# Fitting a nanobody to the helix and strand of an anti-sigma factor antagonist

Let's begin with a threonine. It sits on a helix of our target, an anti-sigma factor antagonist, offering a methyl group for packing and a hydroxyl for hydrogen bonding, and two loops of our nanobody meet over it. Every structure and binding outcome we discuss is computed, and none is measured.

Here is the target: MPRDATGTGDTGRDPGPRLTAGVRWRGGTAVVTVTGELDRDTEVLLHTVLTGVLERRPERVVVDCARLTFCDSTGLNLLLATRLEATGAGSRLELAALRPPVDRVFDVTGVVKLFTVHAELPAELAEGESP

And here is the starting nanobody: ELQLVESGGGLVQAGGSLTVSCAASGFTFSTNITGWSRQAPGKERELVAAITIGGTTNYADTVKGRFTISRDNAKNTLYLQMNSLKPEDTAMYYCAKFETQDEQVILYWGQGTQVTVSG

Predicted structure:
């Protein structure tokens, strides 16, 4: 019988990772909420979540960056690679709510020009809606 | 009942190869995002390889080109083939299943299998 982890980071569930992701759907749009730090050590989780979302062929994927606190070149490359994967799947990858200092990384590198970037998550996609 | 049972770990010399496997009950690999995490002494657990429901594979840069994740849907088994092993690959290796709870993605792990790379 497998055991769920309870209050530790050893086995089962663990709240300790420096990056977490949430996924919710609003019609043909997937909203992926990223919390924490996006770097070499955390990118596989986010990339796999995004790839899994794209397999469902959404019209678009919006990455909500309001809680993204760090993003380095590995994180930028992941988002760029995912943008290309989305296009190949007939979808669009968009970003929302980039905050300092992460927004400066996107600006300085010129990467922001490659994305549709919303200043805030569009209201129709906001959290708190419950059926 | 849901179970993840890793096996195939052991001691291997640097430059060598090893394959670990994970048998699952209570769910199927073909309908779940799954992967392999590892935890070295004193380090945080890291997801090093993952495979989506559709079969797309993703790897951490530290193992890319050396590790291969695969699954056998008929046997309901997940594999991690590890080549060109290095001492820094020494870790407990855990089979992982992605789960969504309250719209949050979390990982479930088995008990792990130890891989030790000497030299």

Numbering runs sequentially along each chain, without any antibody convention. Our threonine is target Thr48, touched by the binder's Ala50 and Asn58 in CDR2 and Phe98 in CDR3. Further along CDR3, Glu103 and Val105 pair backbone to backbone with target strand residues Val23 and Ala21. Each round mutates the best binder so far, our working design, and is compared with it.

## Round 1: Thr56→Pro and Glu103→Leu

With Thr56→Pro in CDR2 and Glu103→Leu in CDR3, the nanobody is predicted to bind far more weakly. Thr56 normally rests on target Thr51, and Glu103 lies against target Arg24, but the variant cannot be placed reliably. Proline may distort its loop, or leucine may suit the arginine poorly. We keep the starting design.

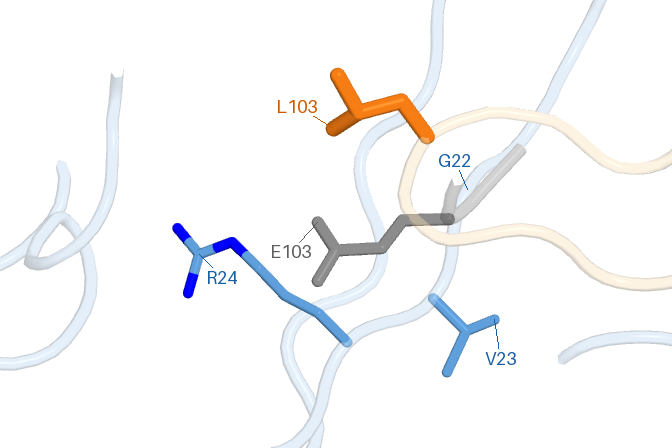
Glu103→Leu, with the old side chain gray, the new one orange, and target Gly22, Val23 and Arg24 blue. Throughout, dashed lines are the polar contacts of just the one model drawn; only those that persist from model to model count as bonds in the text.

## Round 2: Gln104→Arg

Gln104→Arg in CDR3 improves the modelled interface. Both side chains only graze target Thr20, Ala21 and Gly22, so local contacts don't explain why. The gain may come from a shift that brings binder Tyr108 onto target Pro2 and Arg3, and binder Trp109 onto target Ala5. Arg104 carries forward.

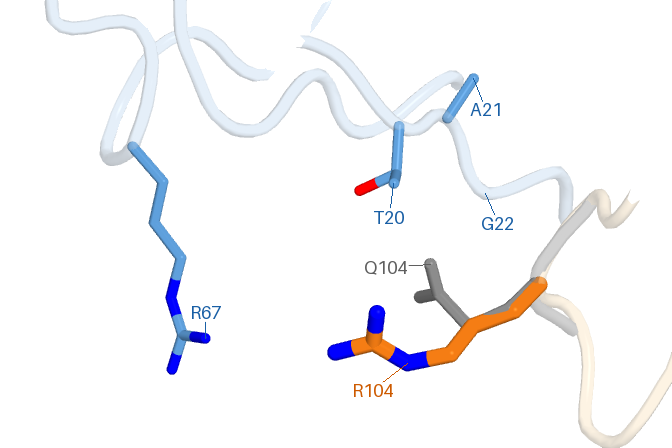
Gln104→Arg beside target Thr20, Ala21, Gly22 and Arg67.

## Round 3: Thr28→Ala and Asp102→Ser

Pair Thr28→Ala in CDR1 with Asp102→Ser in CDR3, and the modelled interface deteriorates sharply. Neither original residue touches the target consistently, yet no dependable binding mode remains. Contacts offer no explanation, though one of these residues may support a loop's shape. We keep neither mutation.

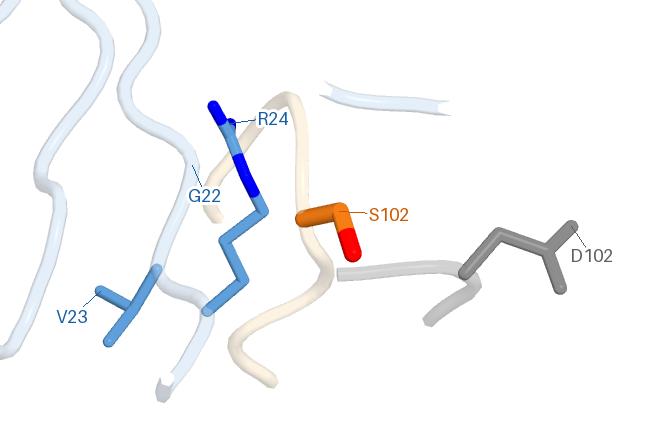
Asp102→Ser, overlaid on the earlier pose near target Gly22, Val23 and Arg24.

## Round 4: Glu103→Thr and Val105→Leu

The CDR3 mutations Glu103→Thr and Val105→Leu make predicted binding much weaker. The original residues pair with the target strand, with binder Val105 nestled against target Ala21 and Val49. Now the nanobody sits elsewhere: its Thr103 brushes target Phe70, and its Leu105 meets target Ser73 and the target's own Val105. Side chains may therefore matter even where backbones make the bonds. The working design stands.

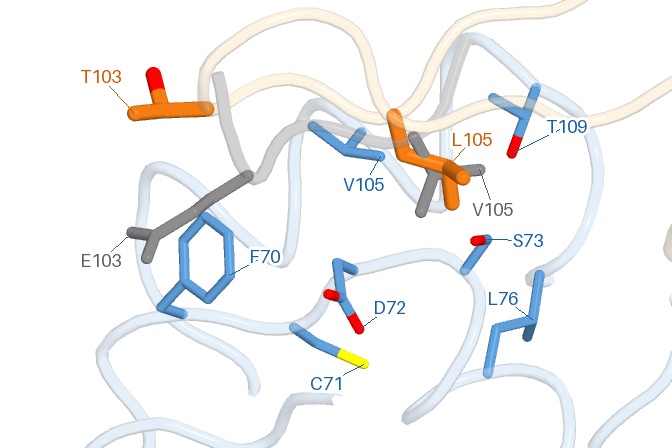
Val105→Leu and Glu103→Thr near target Phe70, Ser73 and Val105, with the old binder overlaid on the new pose.

## Round 5: Arg104→Tyr and Leu107→Ile

Next come Arg104→Tyr and Leu107→Ile in CDR3, and the variant is expected to bind far more weakly. In the working design, Arg104 skims the strand and Leu107 leans on target Leu45; the variant has no trustworthy placement. Isoleucine's earlier branch might spoil that packing, but we cannot separate it from the tyrosine. Both are dropped.

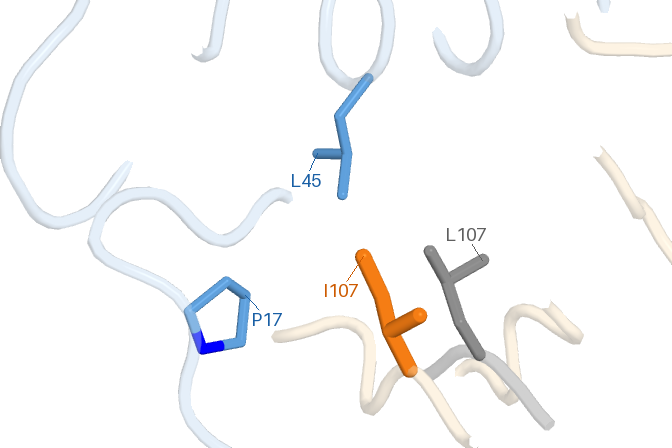
Leu107→Ile with target Pro17 and Leu45.

## Round 6: Gly54→Tyr

Gly54→Tyr in CDR2 weakens predicted binding. Glycine's backbone hydrogen bond to target Glu55 gives way to tyrosine packing against that residue. Binder Asn58 gains a bond to target Thr51, while binder Trp109 leaves target Ala5. Ring packing seems a poor trade for a hydrogen bond to a carboxylate, and Gly54 stays.

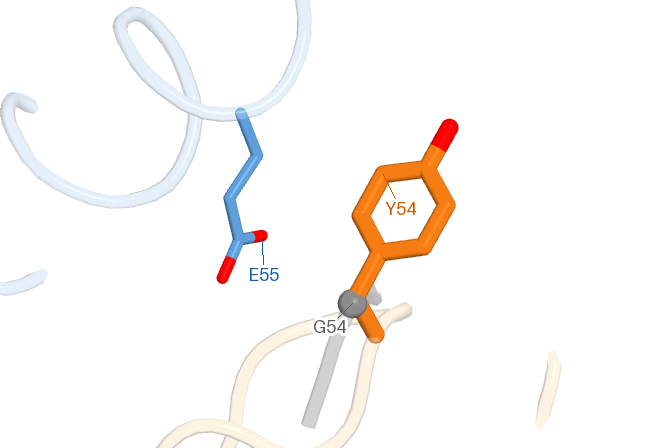
Gly54→Tyr next to target Glu55.

## Round 7: Asn58→Thr and Tyr108→Asn

With Asn58→Thr in CDR2 and Tyr108→Asn in CDR3, the nanobody is predicted to bind more tightly. Threonine, like asparagine, lies against target His47 and hydrogen-bonds to Thr48. Binder position 108 actually gives up most of its contact with target Pro2 and Arg3. The contacts leave this gain unexplained, and both mutations join the working design.

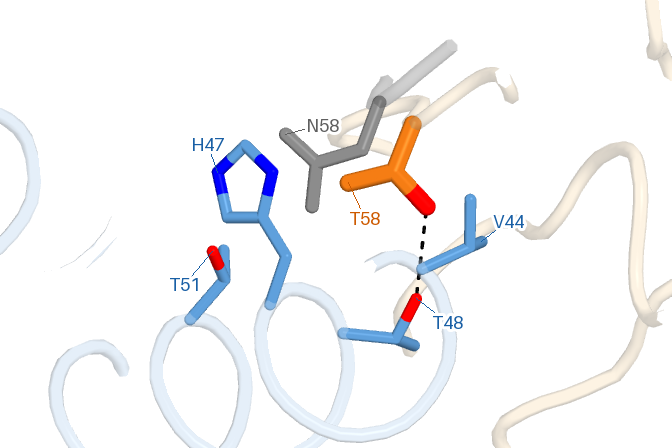
Asn58→Thr facing target Val44, His47, Thr48 and Thr51.

## Round 8: Arg104→Gln and Ile106→Leu

Arg104→Gln and Ile106→Leu, both in CDR3, leave predicted binding about the same. The binder shifts, its Gln104 bonds to the backbone of target Ala21, and its framework Glu44 reaches target Pro17. Meanwhile, position 106 loses its hold on target Asp4. Gains and losses may cancel, and we retain Arg104 and Ile106.

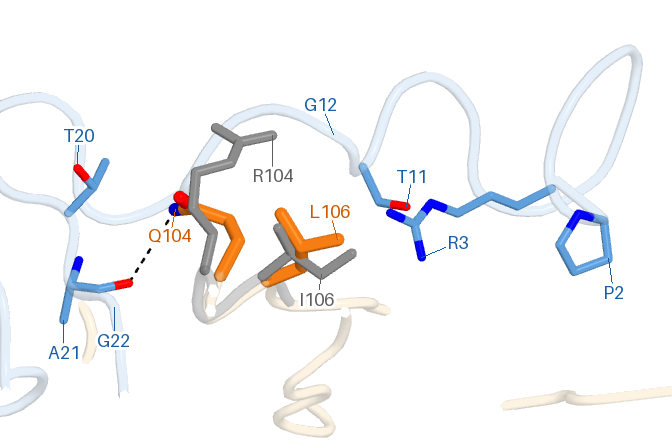
Ile106→Leu and Arg104→Gln with target Pro2, Arg3, Thr20, Ala21 and Gly22.

## Round 9: Thr58→His and Asn108→Gln

Take Thr58→His in CDR2 with Asn108→Gln in CDR3, and the modelled interface improves. Histidine lies across target His47 and Thr48, and its hydrogen bond goes to Thr51 instead of Thr48. A polar ring plausibly suits this partly polar helix face. Binder position 108 remains marginal, while binder Thr52 loses packing, and Thr56 a hydrogen bond, with target Glu55. Both mutations carry forward, their contributions unseparated here.

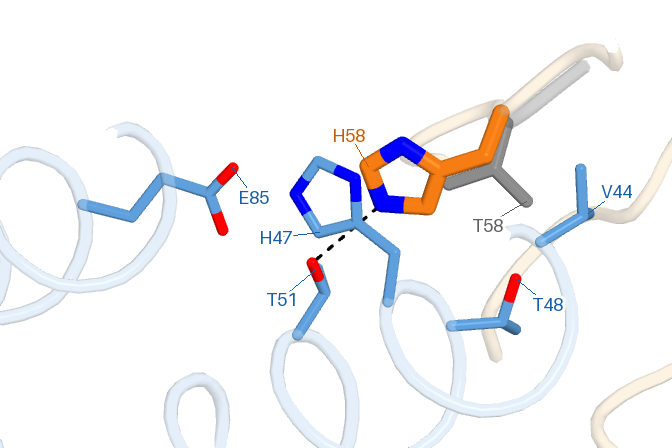
Thr58→His facing target His47, Thr48 and Thr51.

## Round 10: Thr56→Asp and Arg104→His

After Thr56→Asp in CDR2 and Arg104→His in CDR3, predicted binding falls steeply. Thr56 had been packing against target Thr51 and Arg104 grazing the strand; now no convincing complex emerges. An aspartate near target Glu55 could be repelled, though the histidine may also contribute. Neither is retained.

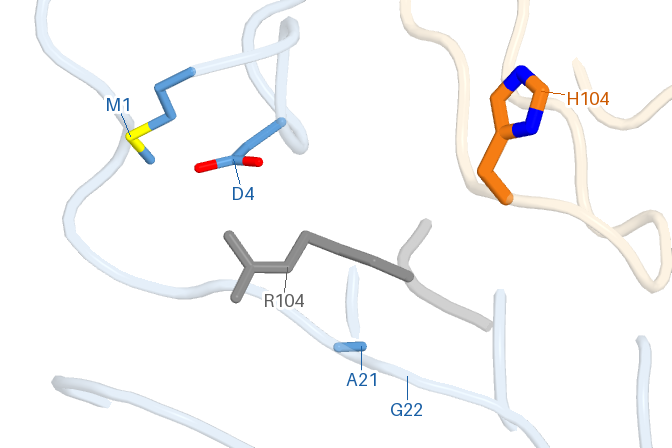
Arg104→His, overlaid on the earlier pose near target Met1, Asp4, Ala21 and Gly22.

## Round 11: Arg104→Trp and Val105→Ile

Arg104→Trp and Val105→Ile in CDR3 make little difference to predicted binding. Where arginine hardly touches, tryptophan covers target Ala21, Gly22 and Thr33. Isoleucine preserves valine's backbone bond and packing, and adds target Val23. Its beta-branched shape probably suits strand pairing, but extra contact brings no clear benefit, so the working design is unchanged.

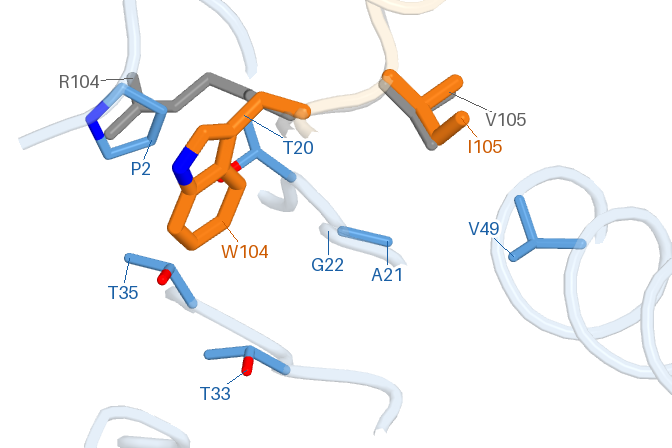
Val105→Ile and Arg104→Trp among target Ala21, Gly22, Thr33 and Val49.

## Round 12: Tyr59→Leu and Phe98→Leu

With Tyr59→Leu in CDR2 and Phe98→Leu in CDR3, the modelled interface deteriorates. Position 59 only brushes target Glu43 and Val44 either way. Phe98 spans target Thr48 and Val49, whereas leucine meets target Leu45, and the shifted binder sets its Asp61 against target Arg40. Losing the phenylalanine ring is a plausible but unisolated cause. We discard the pair.

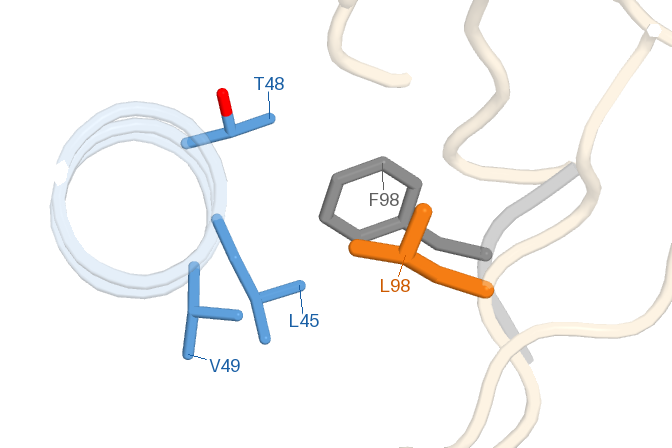
Phe98→Leu beside target Leu45, Thr48 and Val49.

## Round 13: Ile106→Tyr

Ile106→Tyr in CDR3 is expected to bind about as tightly as the working design. The side chain trades target Arg3 and Asp4 for Arg13 and Pro15. As the pose shifts, binder Gln101, Leu107 and Trp109 gain hydrogen bonds to target Arg13, Asp14 and Gly12, respectively, and Trp109 leaves target Gly7. This target loop may allow several comparable arrangements. Ile106 stays.

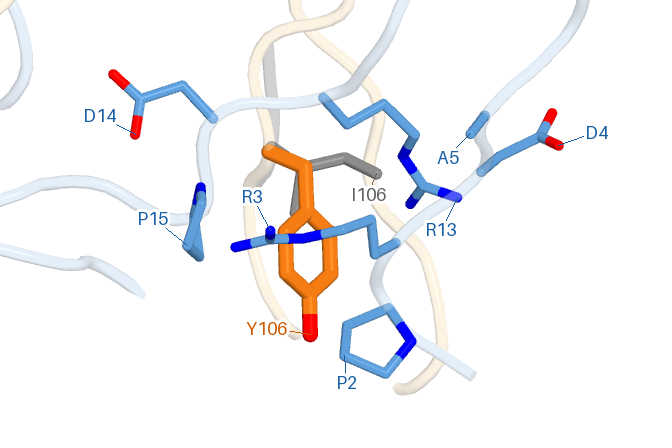
Ile106→Tyr with target Arg3, Asp4, Arg13 and Pro15.

## Round 14: Ala50→Tyr and Tyr59→Gln

Ala50→Tyr and Tyr59→Gln in CDR2 greatly weaken predicted binding. Ala50 sits directly on target Thr48 while Tyr59 is peripheral, and the variant's position is too uncertain to read. A tyrosine may simply not fit over the threonine, although we never see that mutation alone. Both are set aside.

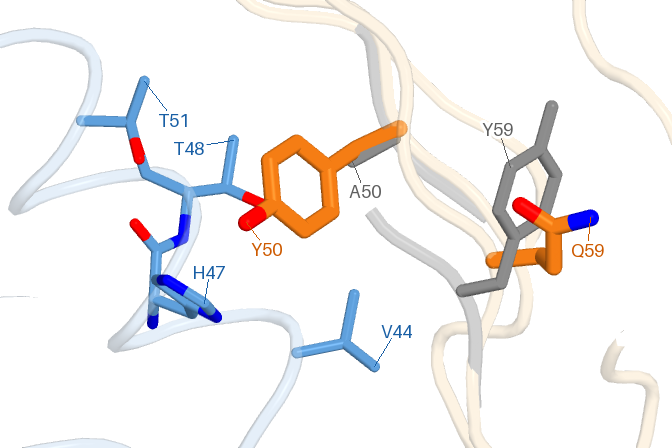
Ala50→Tyr and Tyr59→Gln, overlaid on the earlier pose by target Val44, His47, Thr48 and Thr51.

## Round 15: His58→Asn

His58→Asn restores the original CDR2 residue, and the nanobody is predicted to bind more weakly. Asparagine touches target His47 and bonds to Thr48, but lacks histidine's packing on Thr48 and bond to Thr51. Binder Thr52 and Thr56 regain their contacts with target Glu55, apparently without compensating. This single mutation isolates histidine's advantage over asparagine, and His58 remains.

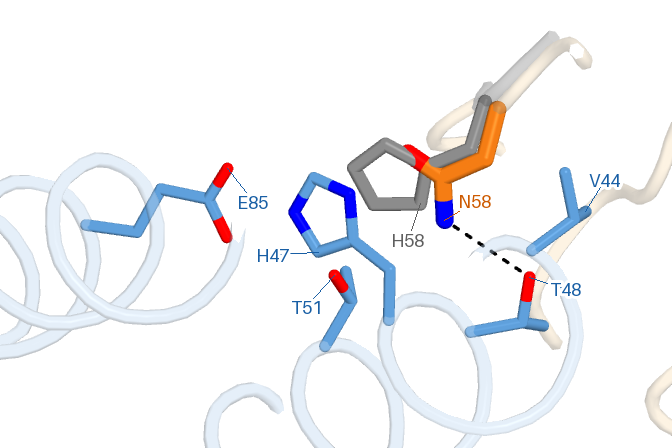
His58→Asn facing target His47, Thr48 and Thr51.

## Round 16: Phe98→Ile and Arg104→Ser

Under Phe98→Ile and Arg104→Ser in CDR3, the modelled interface deteriorates. Serine, like arginine, only skims the strand. Isoleucine, like leucine earlier, exchanges target Thr48 and Val49 for Leu45. The shifted CDR2 gains contacts with target Gly52 and Glu55, but binder Glu103 loses its bond to target Val23, and binder Val105 leaves target Val49. Perhaps the ring helps position CDR3. We keep neither mutation.

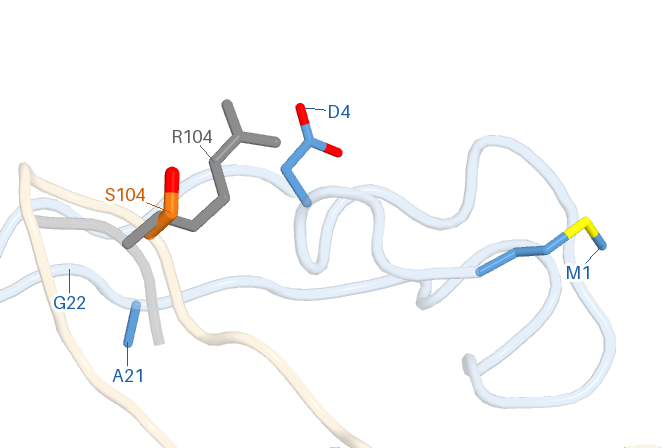
Arg104→Ser near target Met1, Asp4, Ala21 and Gly22.

## The resulting design: Asn58→His, Gln104→Arg and Tyr108→Gln

Our best design comes from round 9. Its interface is modelled with confidence, and it is predicted to bind far more tightly than the start.

Here is its sequence: ELQLVESGGGLVQAGGSLTVSCAASGFTFSTNITGWSRQAPGKERELVAAITIGGTTHYADTVKGRFTISRDNAKNTLYLQMNSLKPEDTAMYYCAKFETQDERVILQWGQGTQVTVSG

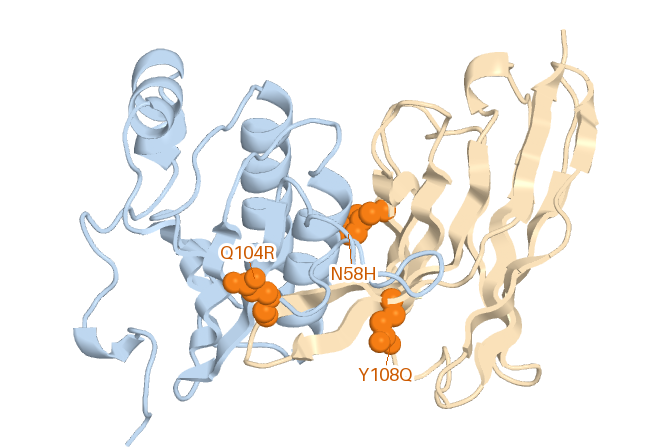
The whole final complex, with the target pale blue, the binder pale orange, and side chains that differ from the start as orange spheres.

## What this target wants

On the helix around target Thr48, the predictions favor a binder with histidine at 58, able both to pack and to hydrogen-bond, and glycine at 54, offering its backbone to target Glu55. Paired mutations suggest, less firmly, a small residue at 50, threonine at 56 and an aromatic ring at 98.

Along the target strand, they favor backbone pairing through binder Glu103 and a beta-branched hydrophobic residue at 105, with Leu107 against target Leu45. Arginine at binder position 104 helps in one setting but appears replaceable, and 106 tolerates other hydrophobic side chains.

The predictions argue against bulk at binder positions 50 and 54, proline or aspartate at 56, and aliphatic replacements at 98, though only the change at 54 is tested alone. They also caution us that more contact need not mean tighter modelled binding, and that residues away from the target are not always free to change.